# Substitutions in an antibody Fv against a TfoX-like protein

Target, a TfoX-like protein from Pseudonocardiaceae (residues unprefixed): MTDTDVLDGLVTQLGSFGVRTSRLFGEPALKDVEGKTFACLHGGALACRLGQGTQAHTEAMAMGDTHLFDPSGKGRPMPDWVSLPEAHSARWAEFASAAMSVPH

Starting Fv (heavy chain H:, light chain L:, each numbered sequentially): VH: EVQLVESGAEVKKPGSSVKVSCKASGDTFNKYAISWVRQAPGQGLEWMGGILVYYDIKNYAQKFQGRVTITADESTSTAYMELSSLRSEDTAVYYCARWEVPDSNPFDFFRSMPVWGQGTTVTVSS VL: QSALTQPASVSGSLGQSVTISCTGSSSDIGGSNFVSWYQQHPGKAPNLMIYDTKRASGVSNRFSGSKSGNTASLTISGLQAEDEADYYCSSREDNSRLVFGGGTKLTVL

This is the structural model for those sequences.
Amino acid sequence: MTDTDVLDGLVTQLGSFGVRTSRLFGEPALKDVEGKTFACLHGGALACRLGQGTQAHTEAMAMGDTHLFDPSGKGRPMPDWVSLPEAHSARWAEFASAAMSVPH
Amino acid sequence: EVQLVESGAEVKKPGSSVKVSCKASGDTFNKYAISWVRQAPGQGLEWMGGILVYYDIKNYAQKFQGRVTITADESTSTAYMELSSLRSEDTAVYYCARWEVPDSNPFDFFRSMPVWGQGTTVTVSS
Amino acid sequence: QSALTQPASVSGSLGQSVTISCTGSSSDIGGSNFVSWYQQHPGKAPNLMIYDTKRASGVSNRFSGSKSGNTASLTISGLQAEDEADYYCSSREDNSRLVFGGGTKLTVL
Repeated sequence: MTDTDVLDGLVTQLGSFGVRTSRLFGEPALKDVEGKTFACLHGGALACRLGQGTQAHTEAMAMGDTHLFDPSGKGRPMPDWVSLPEAHSARWAEFASAAMSVPH
Repeated sequence: EVQLVESGAEVKKPGSSVKVSCKASGDTFNKYAISWVRQAPGQGLEWMGGILVYYDIKNYAQKFQGRVTITADESTSTAYMELSSLRSEDTAVYYCARWEVPDSNPFDFFRSMPVWGQGTTVTVSS
Repeated sequence: QSALTQPASVSGSLGQSVTISCTGSSSDIGGSNFVSWYQQHPGKAPNLMIYDTKRASGVSNRFSGSKSGNTASLTISGLQAEDEADYYCSSREDNSRLVFGGGTKLTVL
């Protein structure tokens, strides 16, 4: 299954009109109807913009083997984004949906 | 207030490489997205690629993929663009330009470029 | 691939208004509200005039930007001699790359 197939599957599971696949820095990503990126695949994990301080962010960070999204791997993570490894893929749609609800 | 100062003009032979520097004044360099844009004589603007300095994340226009390398050095507040395998068609003015990336949305970059360097003329002559 | 189309040239008389168009595909302009406009005088770096339909800091209210469907427009009212320049639109392609239109030469008569 390709990264594009994974994201198309997420679009189907989300059921939201206007969610589209795109690219962010060459990585497969999801953007909302306003064109704002809220999730991307990176290194086999789904990174979601959950928003620091939200319930979804807190819950995602409490799961095993999750971490703040560090796209360069150089210890400069994005505080609003949580990276969810493939082991948690059953919950990817849940967290992608939560990410869509976070204000810009 | 914040300025971008580029390195001086270059004359290069075909097949060689050029590395243009872009030094930022001020202390917010690590918050910048730096773009490189070129303009051949009598032609329009052409985006080459850019870098999110803090995250060291780079993206290149498809046309230049494989020939362009963009880097940044936070200790000197300087961004670089290196173009290899130069051809006469690479004769152009090379600009750096920047957007200051908001802390809350680092993906809100490359929307626009309010601050530009003065441009570096690169001439490739056989 | 995505391309932004501008007229090669437009002209107007002192004191009149002109509009410069920028047309893209539905994936460039129609799917995004982000279009910027740059003014460039000969021998100078581009200068940001409009971003996302808003005037950049210090830009005269004679400059306005709008967008409808797949077309963005820059309107310059009360034309002055210093408005004679090249004008470029830009948009984001796939949220991580920029593209410029081919440019429009404005001549003030």

All structures and binding effects described here, however plausible, were computed rather than measured.

## H:Y54E + L:D94R

The H:Y54E + L:D94R mutant was predicted to bind far worse than its parent, the starting Fv. H:Tyr54 had packed against Arg76 and hydrogen-bonded to it through its own backbone, while L:Asp94 had grazed Arg23. The mutant could not be placed reliably. Lost aromatic packing or a new positive charge beside Arg23 could be responsible.

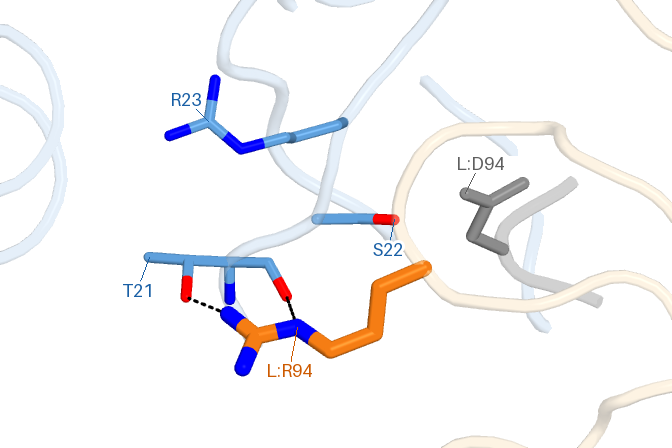
L:D94R near Thr21, Ser22 and Arg23, with the old side chain gray, the new one orange and target residues blue. Only one of the repeated predictions is pictured each time, with dashes for its possible hydrogen bonds; some don't hold up in repeat predictions, and the text doesn't count them.

## H:Y55R

H:Y55R was strongly disfavored by the calculation. In CDR-H2, H:Tyr55 had rested against Arg76 and Met78, its backbone hydrogen-bonded to Ser72. No dependable binding mode emerged for the mutant, suggesting that a flexible cation was a poor substitute for tyrosine on this partly basic, partly nonpolar patch.

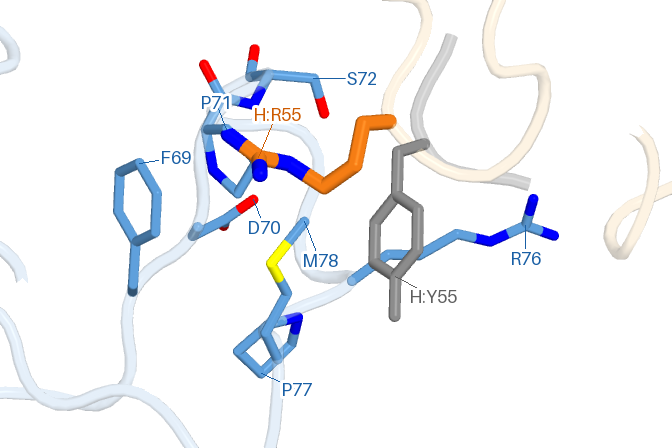
H:Y55R laid onto the parent's pose, near Pro71, Ser72, Arg76 and Met78.

## H:N59L + L:D94E

H:N59L + L:D94E was predicted to be harmless but no improvement, and was not kept. H:Leu59 packed against Phe25 as the asparagine had. The longer L:Glu94 formed a salt bridge with Arg20, while L:Asn95 gained packing with Arg23 and lost its hydrogen bond to Thr37. These changes may have cancelled out.

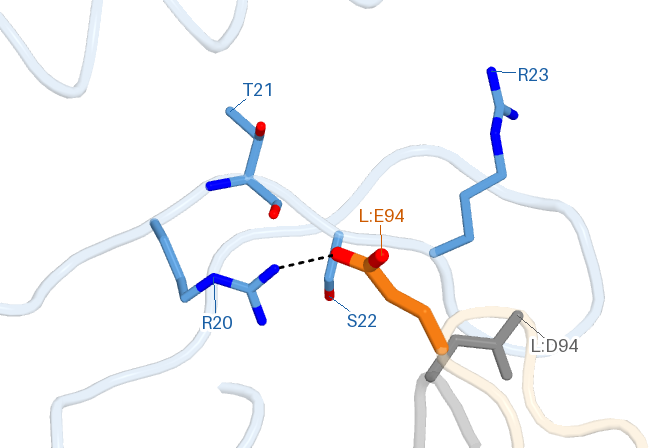
L:D94E beside the target segment from Arg20 to Arg23.

## H:D56Y + H:F109W

With H:D56Y + H:F109W, the modelled interaction stayed about as strong, and the parent was retained. Neither new ring held a steady contact, so the H:Asp56 salt bridge to Lys74 and the H:Phe109 packing against Phe25 disappeared. H:Tyr55 also lost its backbone bond to Ser72. These contacts appeared dispensable here.

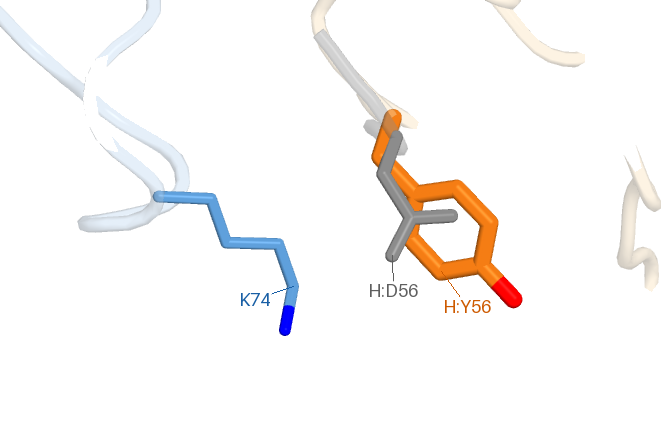
H:D56Y beside Lys74.

## H:Y55F + H:D56S

H:Y55F + H:D56S was expected to reduce affinity sharply. It removed the hydroxyl from the ring lying against Arg76 and Met78, along with the charge paired with Lys74, and left the pose uncertain. The preceding mutant had tolerated losing that salt bridge, which cast suspicion on the missing hydroxyl, although neither substitution was tested alone.

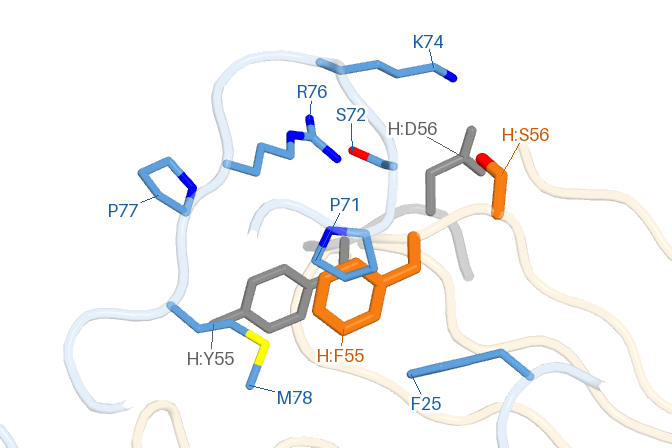
H:Y55F + H:D56S with Ser72, Lys74, Arg76 and Met78.

## H:Y55K + H:S104R

The calculation heavily disfavored H:Y55K + H:S104R and yielded no trustworthy complex. H:Ser104 had only brushed Asp80, whereas H:Tyr55 had packed against Arg76 and Met78. Lysine at H:55 plausibly shared the drawbacks of arginine there, but a contribution from H:Arg104 could not be excluded.

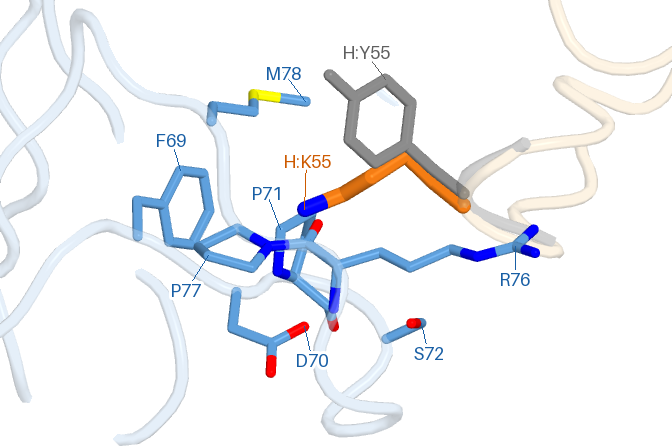
H:Y55K laid onto the parent's pose, near Pro71, Arg76 and Met78.

## H:Y54T + H:Y55K

The H:Y54T + H:Y55K mutant was predicted to bind much worse. Both tyrosines that had lain against Arg76 were gone, and the new contacts could not be assigned with confidence. The result was consistent with a preference for tyrosine here, without separating the two positions.

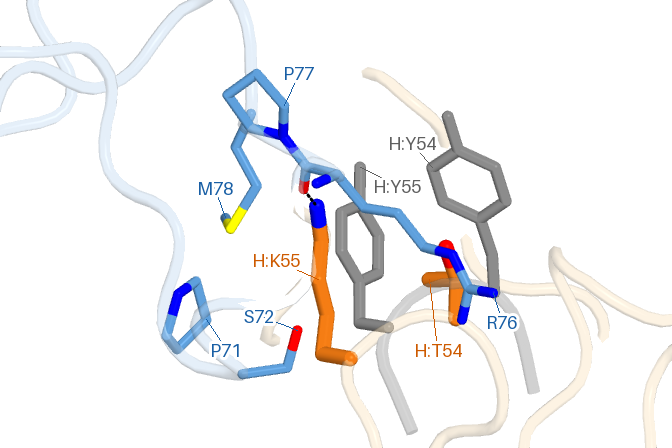
H:Y54T + H:Y55K with Ser72, Arg76 and Met78.

## H:I57R + L:N95D

H:I57R + L:N95D was predicted to bind better and became the parent. H:Arg57 preserved the isoleucine's packing against Phe25 and Pro71 and added a salt bridge to Glu27. Arginine seemed suited to this site because its aliphatic stem can cover nonpolar groups while its tip reaches an acid.

L:Asp95 packed against Arg23, giving up the asparagine's hydrogen bonds to Thr37 and the Gly35 backbone. H:Tyr55 exchanged its Ser72 bond for packing against Pro71. The gain could not be assigned to either substitution alone.

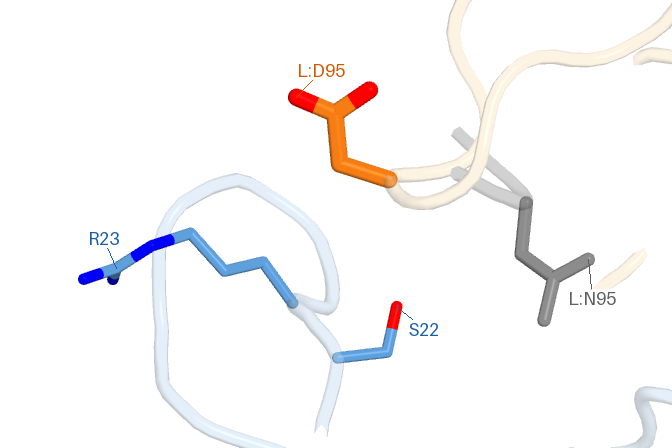
L:N95D near Ser22 and Arg23, with the earlier binder laid onto the mutant's pose.

## L:R92N

L:R92N weakened the modelled interaction relative to the new parent. L:Arg92 had hydrogen-bonded to the Gly35 backbone while lying near the similarly charged Lys31, and asparagine made no lasting contact. Because a bond and a possible repulsion vanished together, the contacts did not clearly explain the decline.

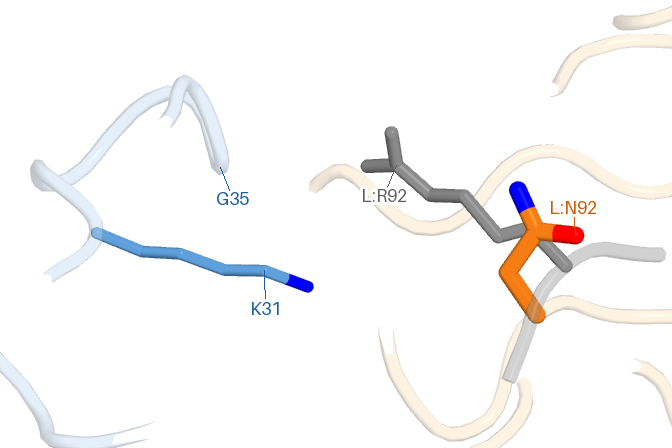
L:R92N with Lys31 and Gly35.

## H:F107M

H:F107M was predicted to be harmful. In the parent, this CDR-H3 phenylalanine sat among Leu24, Phe69, Met78 and Trp81. Methionine stayed in that hydrophobic cluster and touched Phe25, but lost Phe69. A flat, rigid ring probably filled the site better than a flexible chain.

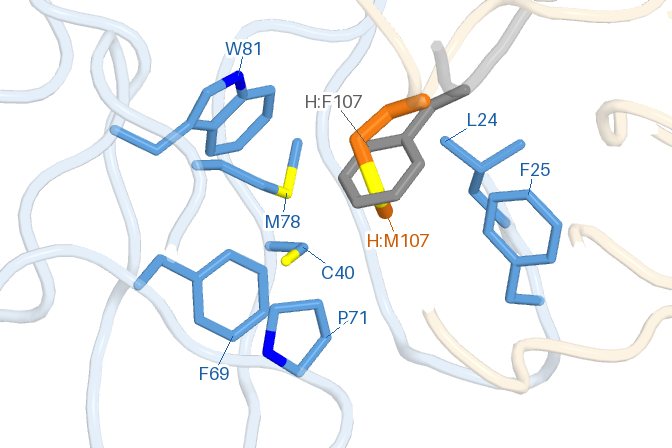
H:F107M among Leu24, Phe25, Phe69, Met78 and Trp81.

## H:R111G

H:R111G left the expected affinity essentially unchanged and was not carried forward. Glycine removed a positive charge from the vicinity of Lys36 and made no stable contact, while the H:Asp56 salt bridge to Lys74 lapsed. Any relief of repulsion was apparently small or offset.

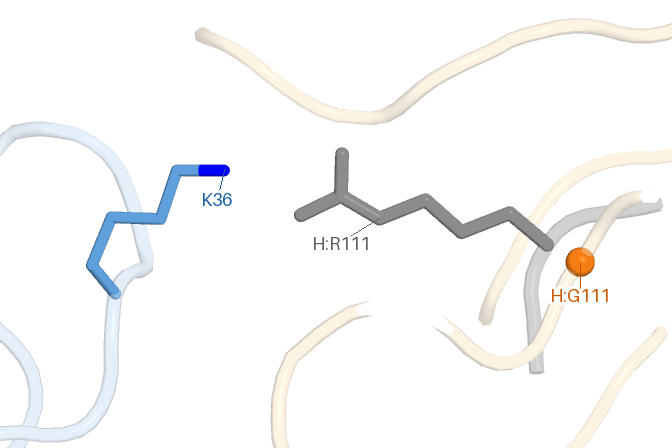
H:R111G beside Lys36.

## L:R92N + L:D95N

The modelled interaction became far weaker with L:R92N + L:D95N. L:Asn92 again lacked the bond to Gly35, and L:Asn95 lay against Leu24 where aspartate had met Arg23. The decline exceeded that of L:R92N alone, suggesting that a negative charge at L:95 was useful, at least in this background.

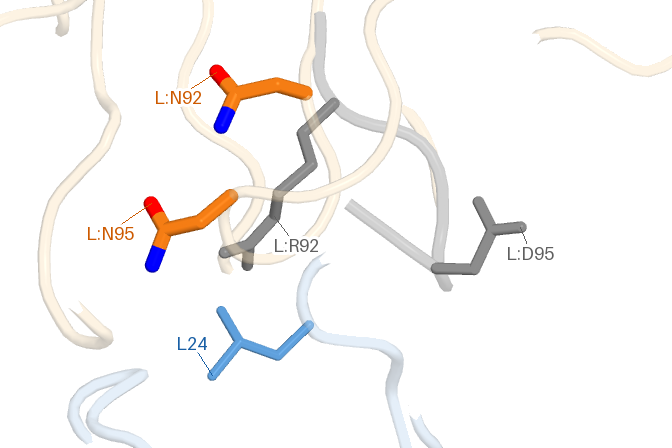
L:R92N + L:D95N near Leu24, with the parent laid onto the mutant's pose.

## H:R57H

H:R57H was expected to reduce affinity greatly. Histidine still touched Phe25 but reached neither Pro71 nor Glu27. H:Asn59 also lost contact with Phe25, and H:Asp108 switched from packing against Lys36 to a salt bridge with it. The shorter, mostly neutral imidazole presumably could not replace arginine's reach and charge.

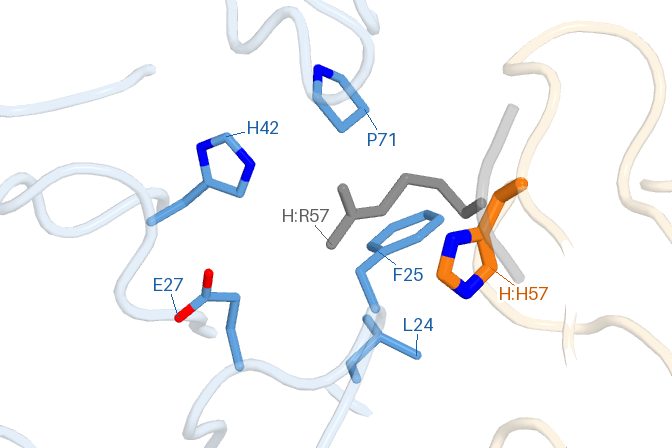
H:R57H with Phe25, Glu27 and Pro71.

## H:M113E

H:M113E was strongly favored by the calculation and was incorporated into the parent. Neither methionine nor glutamate at this CDR-H3 position contacted the target consistently. Elsewhere, H:Arg111 gained a hydrogen bond to the Glu34 backbone, L:Asp95 bonded to the Thr37 backbone, and L:Asp94 packed against Arg23. The effect thus appeared indirect, perhaps arising from altered loop conformation or a better charge balance near the target's basic residues.

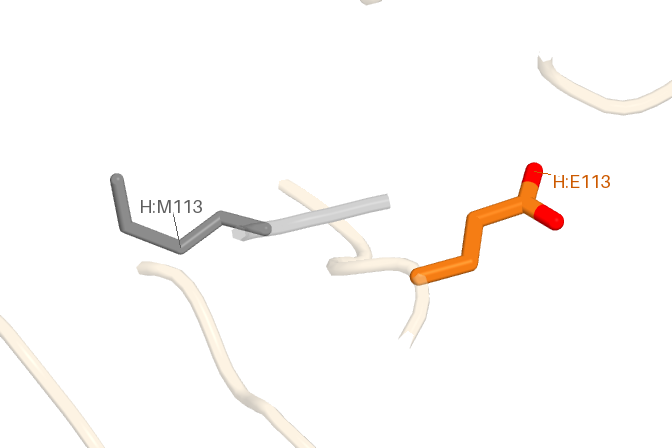
H:M113E, with the earlier binder laid onto the mutant's pose and no target residue close enough to draw.

## H:D108K + L:D95S

Against the updated parent, H:D108K + L:D95S was predicted to be very harmful. H:Asp108 had packed and formed a salt bridge with Lys36, whereas lysine merely grazed the target's His104. L:Ser95 lost the aspartate's hydrogen bonds to Thr37 and only skimmed Arg23, Leu24 and Lys31.

The Fv shifted, separating H:Phe107 from Phe69 and H:Arg111 from Glu34. A new backbone bond between H:Lys58 and Gly26 and a salt bridge between L:Glu93 and Lys31 evidently did not compensate. Charge reversal beside Lys36 and loss of the Thr37 bonds were both plausible causes.

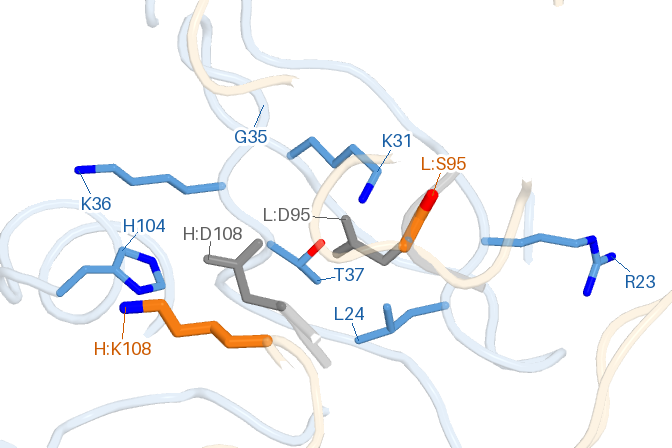
H:D108K + L:D95S with target residues Arg23, Lys31, Lys36, Thr37 and His104.

## H:R57P

The H:R57P mutant was predicted to bind worse. Like histidine, proline retained Phe25 but lost Pro71 and Glu27, again pointing to the value of a long, cationic side chain. H:Tyr55 also parted from Pro71, and L:Asp95 lost its bond to the Thr37 backbone.

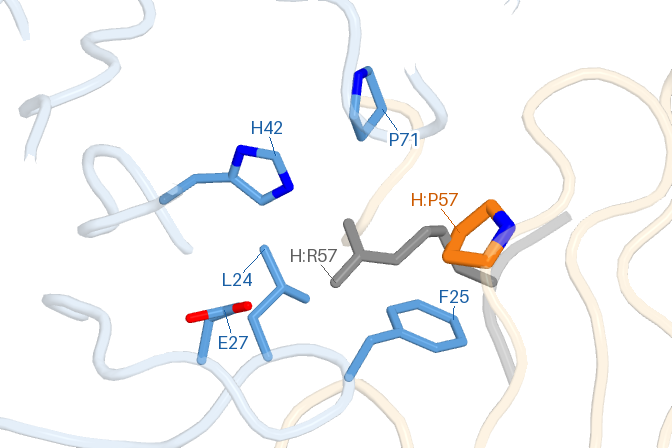
H:R57P with Phe25, Glu27 and Pro71.

## L:R92I

L:R92I was predicted to be roughly neutral and was not adopted. Isoleucine made no persistent contact, so the Gly35 bond disappeared, as did the bond from L:Asp95 to the Thr37 backbone. In possible compensation, the L:Gly31 backbone bonded to Arg20, and the H:Arg111 charge no longer lay close to Lys36. The Gly35 bond therefore seemed inessential in this parent.

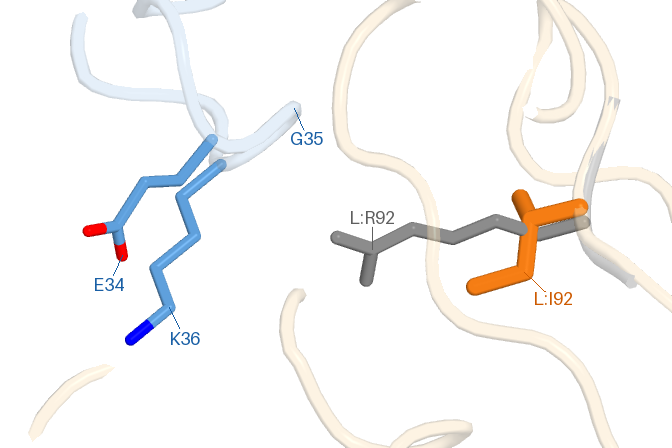
L:R92I with Glu34, Gly35 and Lys36.

## H:I57R + H:M113E + L:N95D

The best design combined H:I57R + H:M113E + L:N95D and was predicted to bind far better than the starting Fv, with a confidently modelled interface.

Final sequence: VH: EVQLVESGAEVKKPGSSVKVSCKASGDTFNKYAISWVRQAPGQGLEWMGGILVYYDRKNYAQKFQGRVTITADESTSTAYMELSSLRSEDTAVYYCARWEVPDSNPFDFFRSEPVWGQGTTVTVSS VL: QSALTQPASVSGSLGQSVTISCTGSSSDIGGSNFVSWYQQHPGKAPNLMIYDTKRASGVSNRFSGSKSGNTASLTISGLQAEDEADYYCSSREDDSRLVFGGGTKLTVL

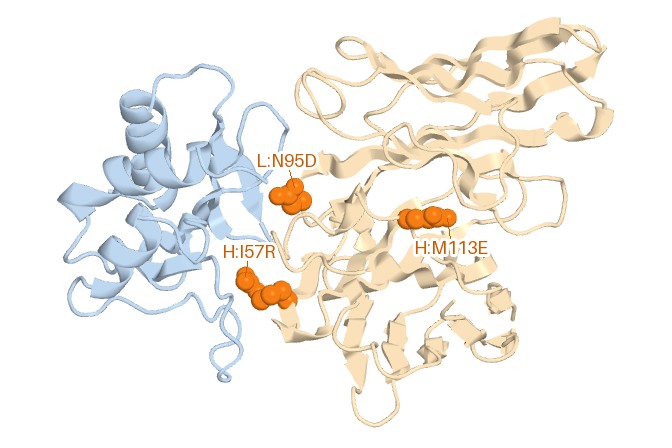
The final complex, with the target pale blue, the Fv pale orange and the side chains of H:I57R + H:M113E + L:N95D as orange spheres.

The predictions favored an aromatic core, with H:Phe107 among Leu24, Phe25, Phe69, Met78 and Trp81, H:Tyr55 against Pro71 and Met78, and H:Tyr54 against Arg76. Beside it, they preferred arginine at H:57, covering Phe25 and Pro71 while pairing with Glu27. Acidic side chains were favored at H:108 opposite Lys36, at L:95 beside Thr37 and, apparently indirectly, at H:113. The evidence for H:54, H:108 and L:95 came only from combined substitutions.

H:56, H:59, H:109, H:111 and L:94 each tolerated a substitution without gain, and L:92 gave mixed results in different parents. The calculations argued against replacing H:Tyr55, notably with a basic residue, shortening H:Arg57, exchanging the H:Phe107 ring for methionine, or removing the acids at H:108 and L:95 together.